# Designing a minibinder for an SseB family protein

The target is an SseB family protein from Lachnospiraceae.

Target sequence: MSVKINEEEKKEYIEYMLQNNTIEENLKNWKQNQNSEVLSKMLETIAAKSEECAGLILSVKSDSIPTGADNIALFSDFDGGVIHRVIDNEGKSYAMLFTSKEKFKECDDTSGIVMFIDEVFELIVDKEELDGMVMNIYKEDVVFNKFVMRVVIWLIRQASDKGKCTEVAEN

Starting binder: MKVERDPDDPNILRIDTTFPLPDLEDLEFLIEILDNIFKRMGYSPKKRREKLIEILKYLGIDPN

Every structure and binding effect described here is a model's prediction, not an experimental finding.

## The binder's strand and second helix

Hypothetically, would L13M with F19I make this binder worse at binding the target or better? Neither, by prediction, so the starting design remains the parent sequence, the best so far. Like leucine, the binder's M13 rests on target V86 and M96 and pairs backbones with I87, suggesting that either hydrophobic side chain fits. Binder I19 only grazes the target, where F19 has no lasting contact.

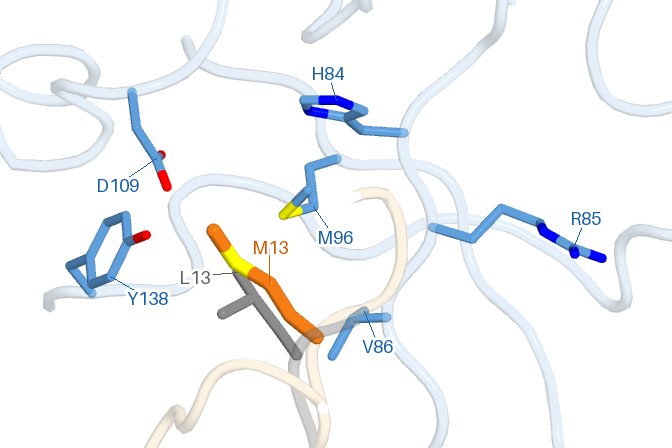
L13M near target V86 and M96, with the old side chain gray, the new one orange and target residues blue. In every panel, a dashed line is a polar contact in that particular model; the text follows the consensus of the predictions, so the two can differ.

What is your best estimate: do P45A and Y58F strengthen, weaken or preserve binding? They preserve it, by this estimate, and the parent sequence stays. Binder position 45 makes no lasting contact either way. In the second helix, F58 gives up tyrosine's side-chain hydrogen bond to the backbone of target R150 but still lies against R150 and W154, so the ring probably matters more than the hydroxyl.

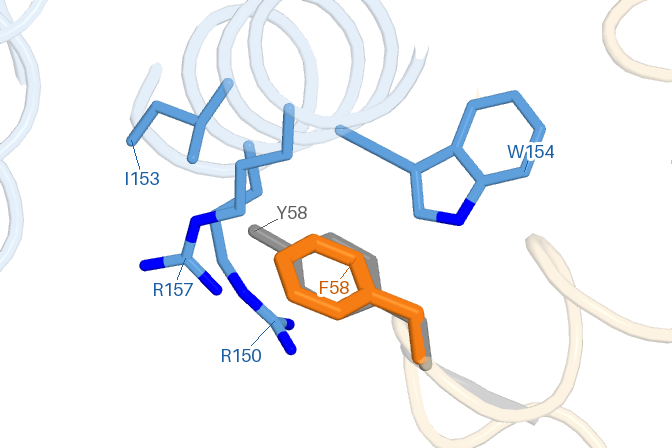
Y58F beside target R150 and W154.

What would you predict G42I and P45K do to target engagement? Probably weaker engagement, and both are dropped. Neither binder position holds a contact before or after, so direct contacts do not explain this. Glycine and proline have unusual backbone preferences, and replacing them may disturb the turn into the second helix.

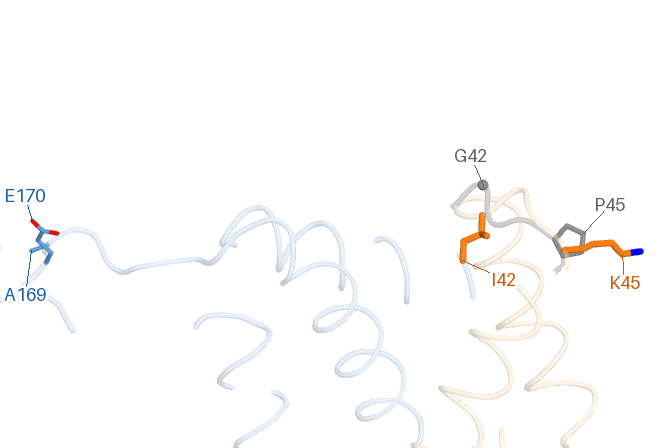
G42I and P45K, with target A169 and E170.

## Around target W154

Suppose someone swapped in N11W, N36Y, E54Y and I55M. Would that be an upgrade for binding? No, a large predicted downgrade, and none is kept. The binder's W11 adds packing on target T110 but loses asparagine's hydrogen bond to K61, while Y36 settles against target S36 and E37. Binder M55 reaches target V151, yet Y54 only brushes W154 and binder K51 slips off it. A looser hold on W154 may contribute, though no substitution can be singled out.

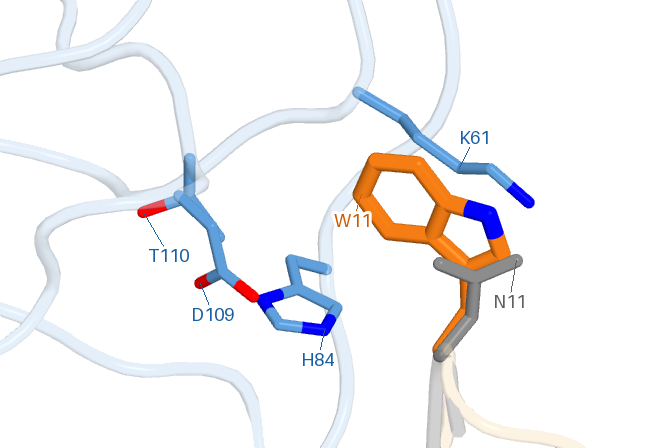
N11W among target K61, H84 and T110.

Would L34I, F38I, R48D and I55K leave the binder better or worse at binding? Far worse, the model predicts, and the set is discarded. No reliable bound arrangement emerges, so only the old contacts can guide us. In the parent sequence, F38 and I55 both lean on target W154, L34 skims V151, and R48 has no regular partner. Removing a ring and adding a charge at this hydrophobic patch is a plausible cause.

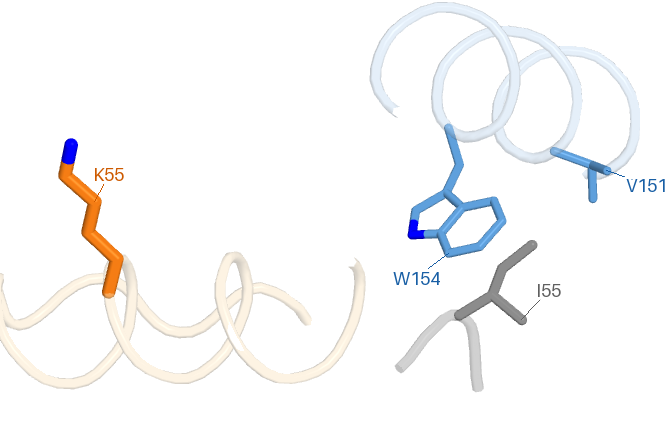
I55K near target V151 and W154, with the variant laid onto the earlier design's pose.

Do you expect I15N, G42W, Y43Q and Y58Q to strengthen, weaken or preserve binding? They weaken it, by this estimate, and are not kept. On the binder's strand, N15 loses isoleucine's packing on target D88 and its backbone bond to N89. Binder Q58 leaves target R150 and barely reaches W154. The binder's W42 gains W154, and position 43 stays out of contact. Putting polar groups at packing positions 15 and 58 probably outweighs that gain.

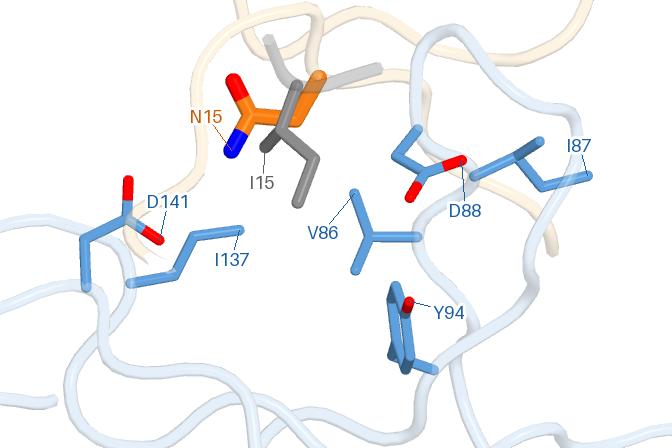
I15N near target V86, I87, D88 and I137.

What consequence would you predict for I33T with Y58F? Probably stronger engagement, and this becomes the parent sequence. In the binder's first helix, the smaller T33 keeps target L39 and S40 but releases S36, while F58 keeps its packing on R150 and W154 without the hydroxyl bond. Threonine may suit this partly polar surface, although the contacts show no obvious gain. The earlier neutral trial containing Y58F points toward I33T without isolating it.

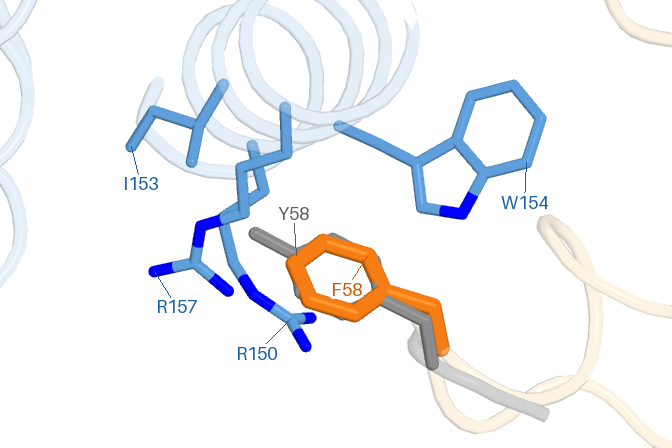
Y58F with target R150, W154 and R157.

Would swapping in L13Q, N36Q, K51Y and F58V be an upgrade? No, a predicted downgrade, so the parent sequence stands. The binder's Q13 loses target M96, and its small V58 loses R150 and scarcely meets W154. Binder Y51 stays on W154 but forfeits lysine's hydrogen bond to Q158, while Q36 gains one to target S36. Binder L30 and I61 also leave target F147, so reduced hydrophobic packing is a likely reason.

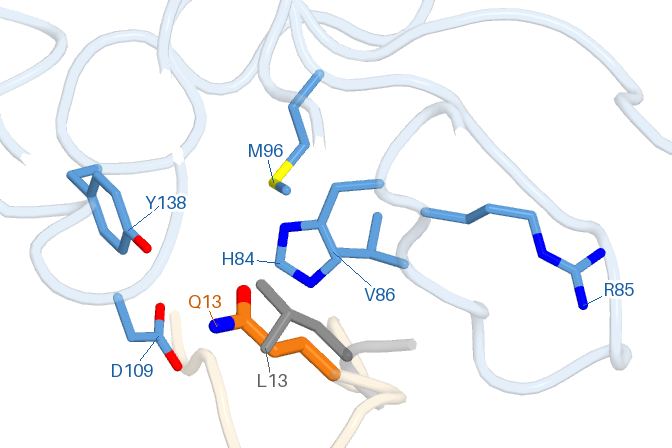
L13Q near target V86 and M96.

## The loop and strand beside target H84

Hypothetically, would N11K and L13I make binding worse or better? Neither, in the model, and they are not adopted. In this parent sequence, N11 touches target K61, V82 and H84 and pairs backbones with R85, all of which lysine abandons. Binder I13 loses target M96 but retains V86 and the backbone bond to I87. The contacts at position 11 appear dispensable.

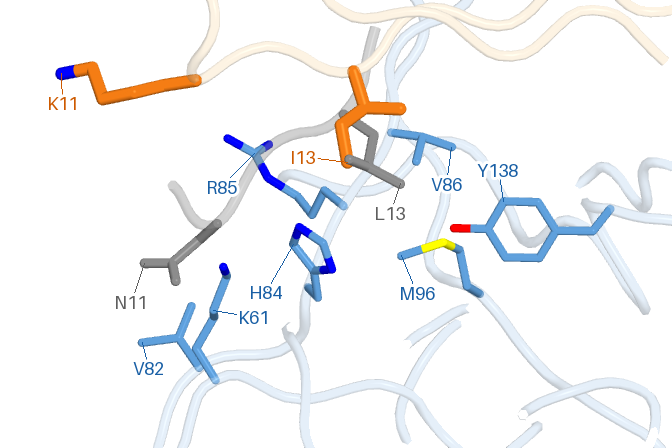
L13I and N11K, with target K61, H84, V86 and M96.

What is your estimate for N11K with M41Q: stronger, weaker or preserved binding? Preserved, by this estimate, leaving the parent sequence unchanged. Binder K11 again gives up asparagine's contacts, only grazing target H84. Binder position 41 trades a faint touch on target L155 for one on E44, suggesting that it too is peripheral.

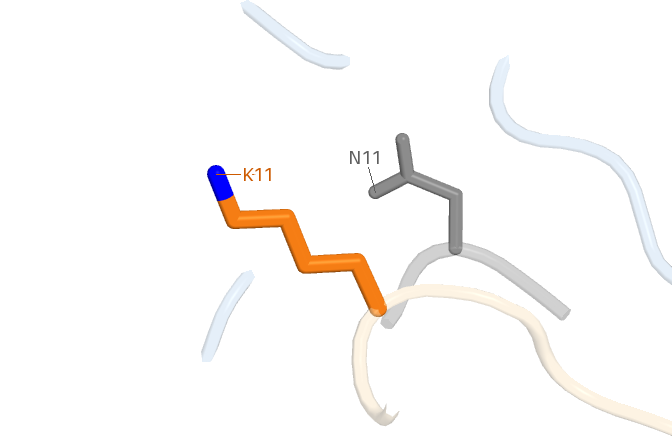
N11K, with the old binder laid onto the new pose and no target residue near enough to draw.

## Where the binder's helices meet the target

How would you predict L34I and E54Y affect engagement? Probably weaker engagement, and neither is kept. Binder I34 sits more firmly on target V151 than leucine does, and Y54, like glutamate, only brushes W154. However, binder K51 loses target W154 and Q158, and binder L30 loses F147. The branched isoleucine or the bulky tyrosine may displace its neighbors.

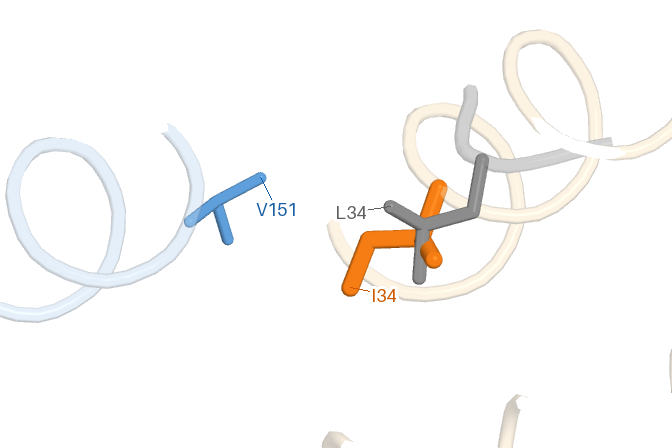
L34I beside target V151.

Suppose someone swapped in R14L and E54D. Is that an upgrade? No, more of a wash by prediction, and the parent sequence stays. Binder position 14 only skims target I87 with either side chain. The shorter D54 packs against target W154 and hydrogen-bonds to it, a reminder that an added contact need not improve a design.

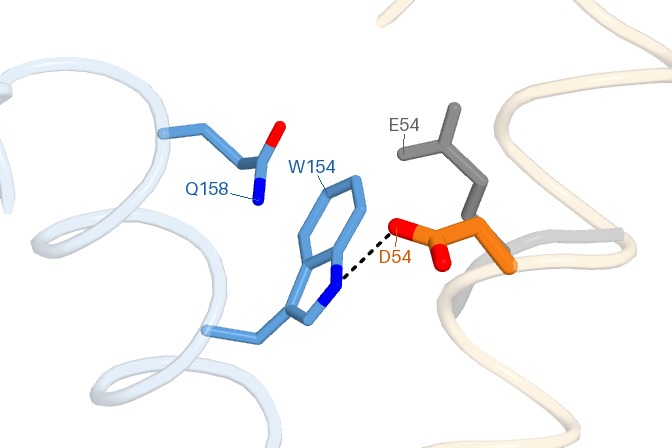
E54D near target W154 and Q158.

Would I12L, F38H, I55E and F58Y make the binder better or worse at binding? Far worse, as modelled, and all are dropped. Binder L12 keeps target I87 but loses R85, and Y58 restores the hydroxyl bond to the backbone of target R150. Binder H38 hardly reaches W154, where phenylalanine packs, and E55 keeps W154 but loses V151. As with I55K, polarity near these hydrophobic target residues is a likely cost, though again not isolated.

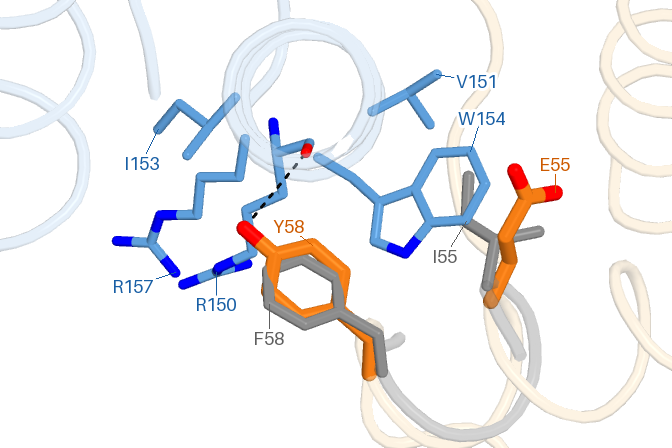
F58Y and I55E, with target R150, V151 and W154.

Do you estimate that N36D and I37E strengthen, weaken or preserve binding? They greatly weaken it, by this estimate, and are rejected. The binder's D36 sits near the target's E37. The binder's E37 gives up isoleucine's packing on target S40 and L155 and lands against target E44. Both substitutions bring negative charges together, so repulsion and lost packing probably combine.

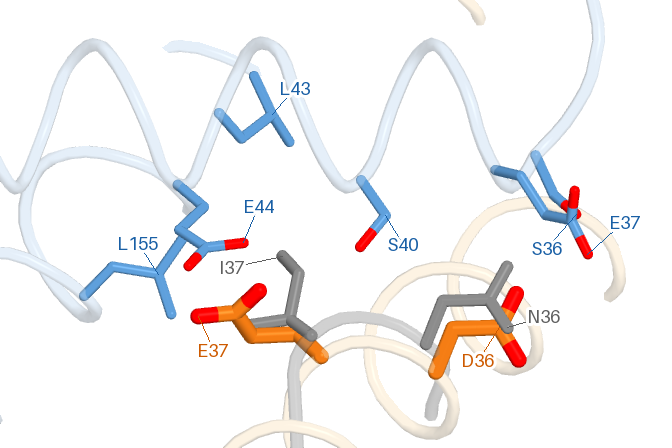
I37E and N36D, with target E37, S40, E44 and L155.

## The binder's central loop and its flanking helices

What would you predict for M1F, P10S, P22V and I61A? Probably weaker engagement, so none carries forward. Binder F1 settles on target I137, and S10 grazes K61 and H84. Binder V22 keeps proline's contacts with target W30 and L39, adding V148 and a backbone bond to V143. The short A61, however, loses target F147. That loss, or a central loop made more flexible without proline, may outweigh the gains.

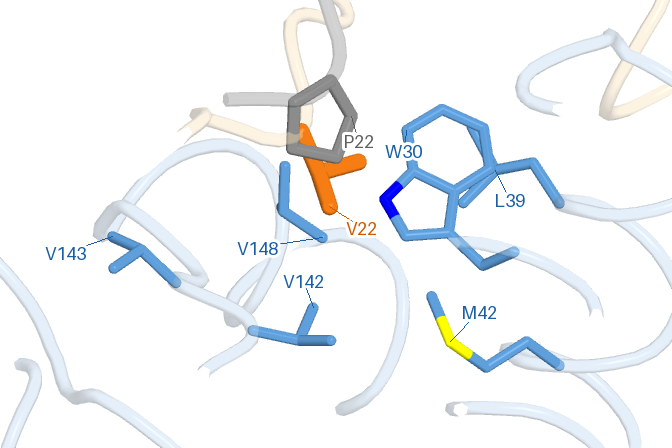
P22V near target W30, L39, V143 and V148.

Would D16E with E54K be an upgrade? No, a predicted wash, and the parent sequence holds. Binder position 16 just brushes target N89, and position 54 just brushes W154, both before and after. Even a charge reversal passes at 54, presumably because it lies at the rim of the interface.

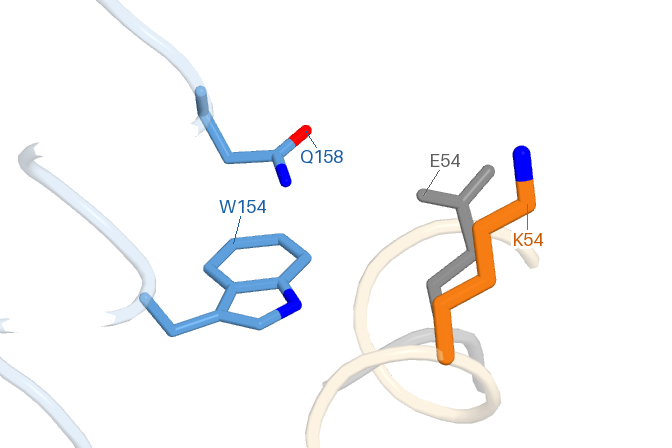
E54K near target W154 and Q158.

Hypothetically, would E4Y, N11K, F19H and I55V make binding worse or better? Better, by prediction, and all four enter the parent sequence. The outgoing F19 packs on target Y94, V134, I137 and V143. Binder H19 instead lies against target K31, D141 and V142, hydrogen-bonds to D141 and the E140 backbone, and pairs backbones with D141 and V143. Binder Y4 and K11 make no lasting contact, and V55 keeps target W154 but loses V151. Histidine's polar ring suits its charged surroundings and is the likeliest contributor, although it is not tested alone.

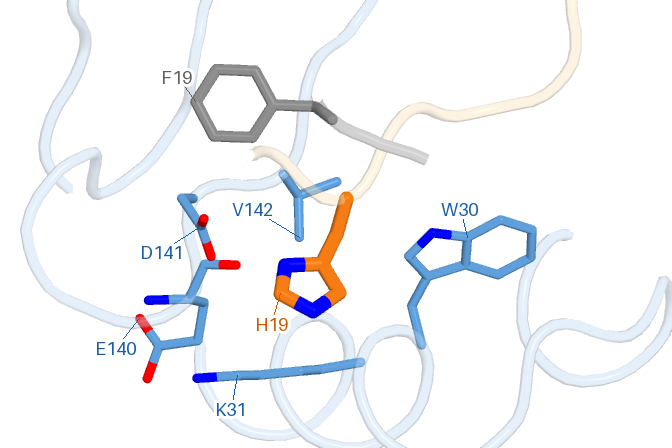
F19H near target K31, E140, D141 and V142, with the old binder laid onto the new pose.

What is your best estimate for N36H and P63V? They preserve binding, by this estimate, and are not adopted. Binder H36 keeps the hydrogen bond to target S36 and trades the one to target E37 for packing along S36, E37 and S40, apparently an even exchange. Binder position 63 has no regular contact in either form.

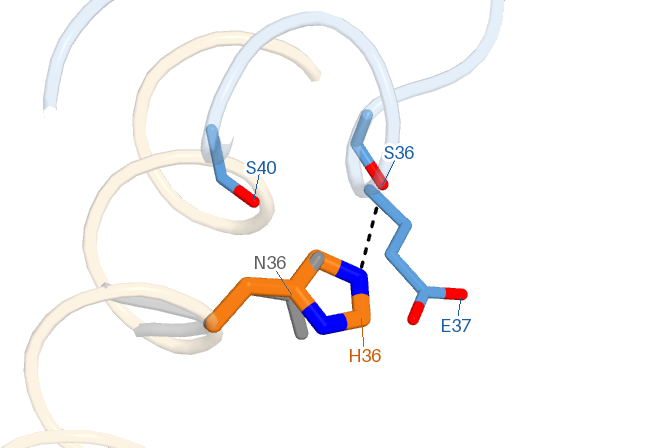
N36H beside target S36, E37 and S40.

What consequence would you predict for R14I, I15V, H19R and L24V? Probably weaker engagement, and the parent sequence stays. Binder position 14 remains marginal, V15 retains isoleucine's packing, and V24 still meets target F147. Binder R19, however, loses histidine's whole network and rests only on target Q34, while binder T18 and P20 lose target V143 and W30. Unseating this loop is the most plausible explanation.

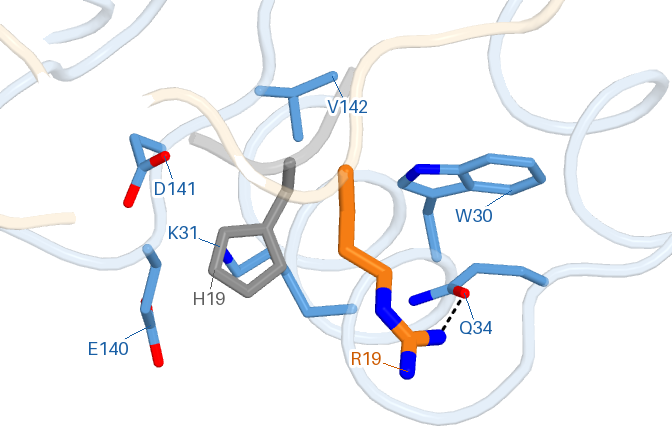
H19R with target K31, Q34, D141 and V142.

## What the target wants from a binder

The best design carries E4Y, N11K, F19H, I33T, I55V and Y58F. It is predicted to bind far better than the start, with a confidently modelled interface.

Final binder: MKVYRDPDDPKILRIDTTHPLPDLEDLEFLIETLDNIFKRMGYSPKKRREKLIEVLKFLGIDPN

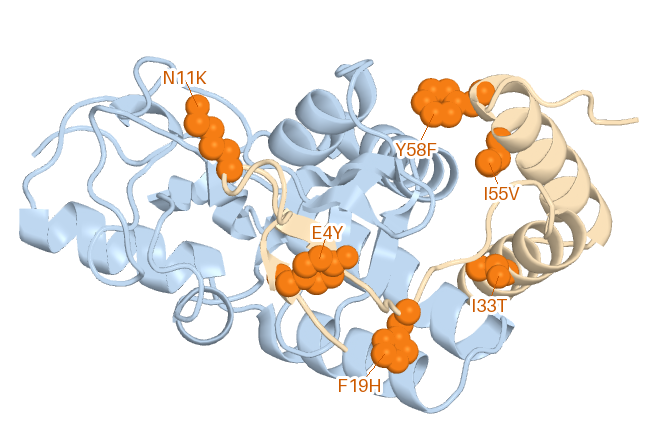
The final complex, with the target pale blue, the binder pale orange and side chains that differ from the start as orange spheres.

The predictions favor a binder strand that pairs with target I87, with hydrophobic side chains at binder positions 13 and 15 over target V86. In the central loop they favor H19 bonding around target D141, followed by L21 and P22 against target W30 and L39, and an aliphatic residue at 24 on F147.

Along the binder's first helix, the favored pattern is threonine at 33, an uncharged polar residue at 36, hydrophobic I37, and R40 forming salt bridges with target E37 and E44. Target W154 is best served by binder F38, isoleucine or valine at 55, and an aromatic ring at 58, whose hydroxyl appears unnecessary.

The combinations to avoid put acids at binder positions 36 and 37, charge at 55, polar residues at 15 or 38, a non-aromatic residue at 58, or arginine at 19. Tyrosine at 54 and replacements for G42 also appear only in designs predicted to be weaker. Because the substitutions always come in groups, each of these preferences remains an inference.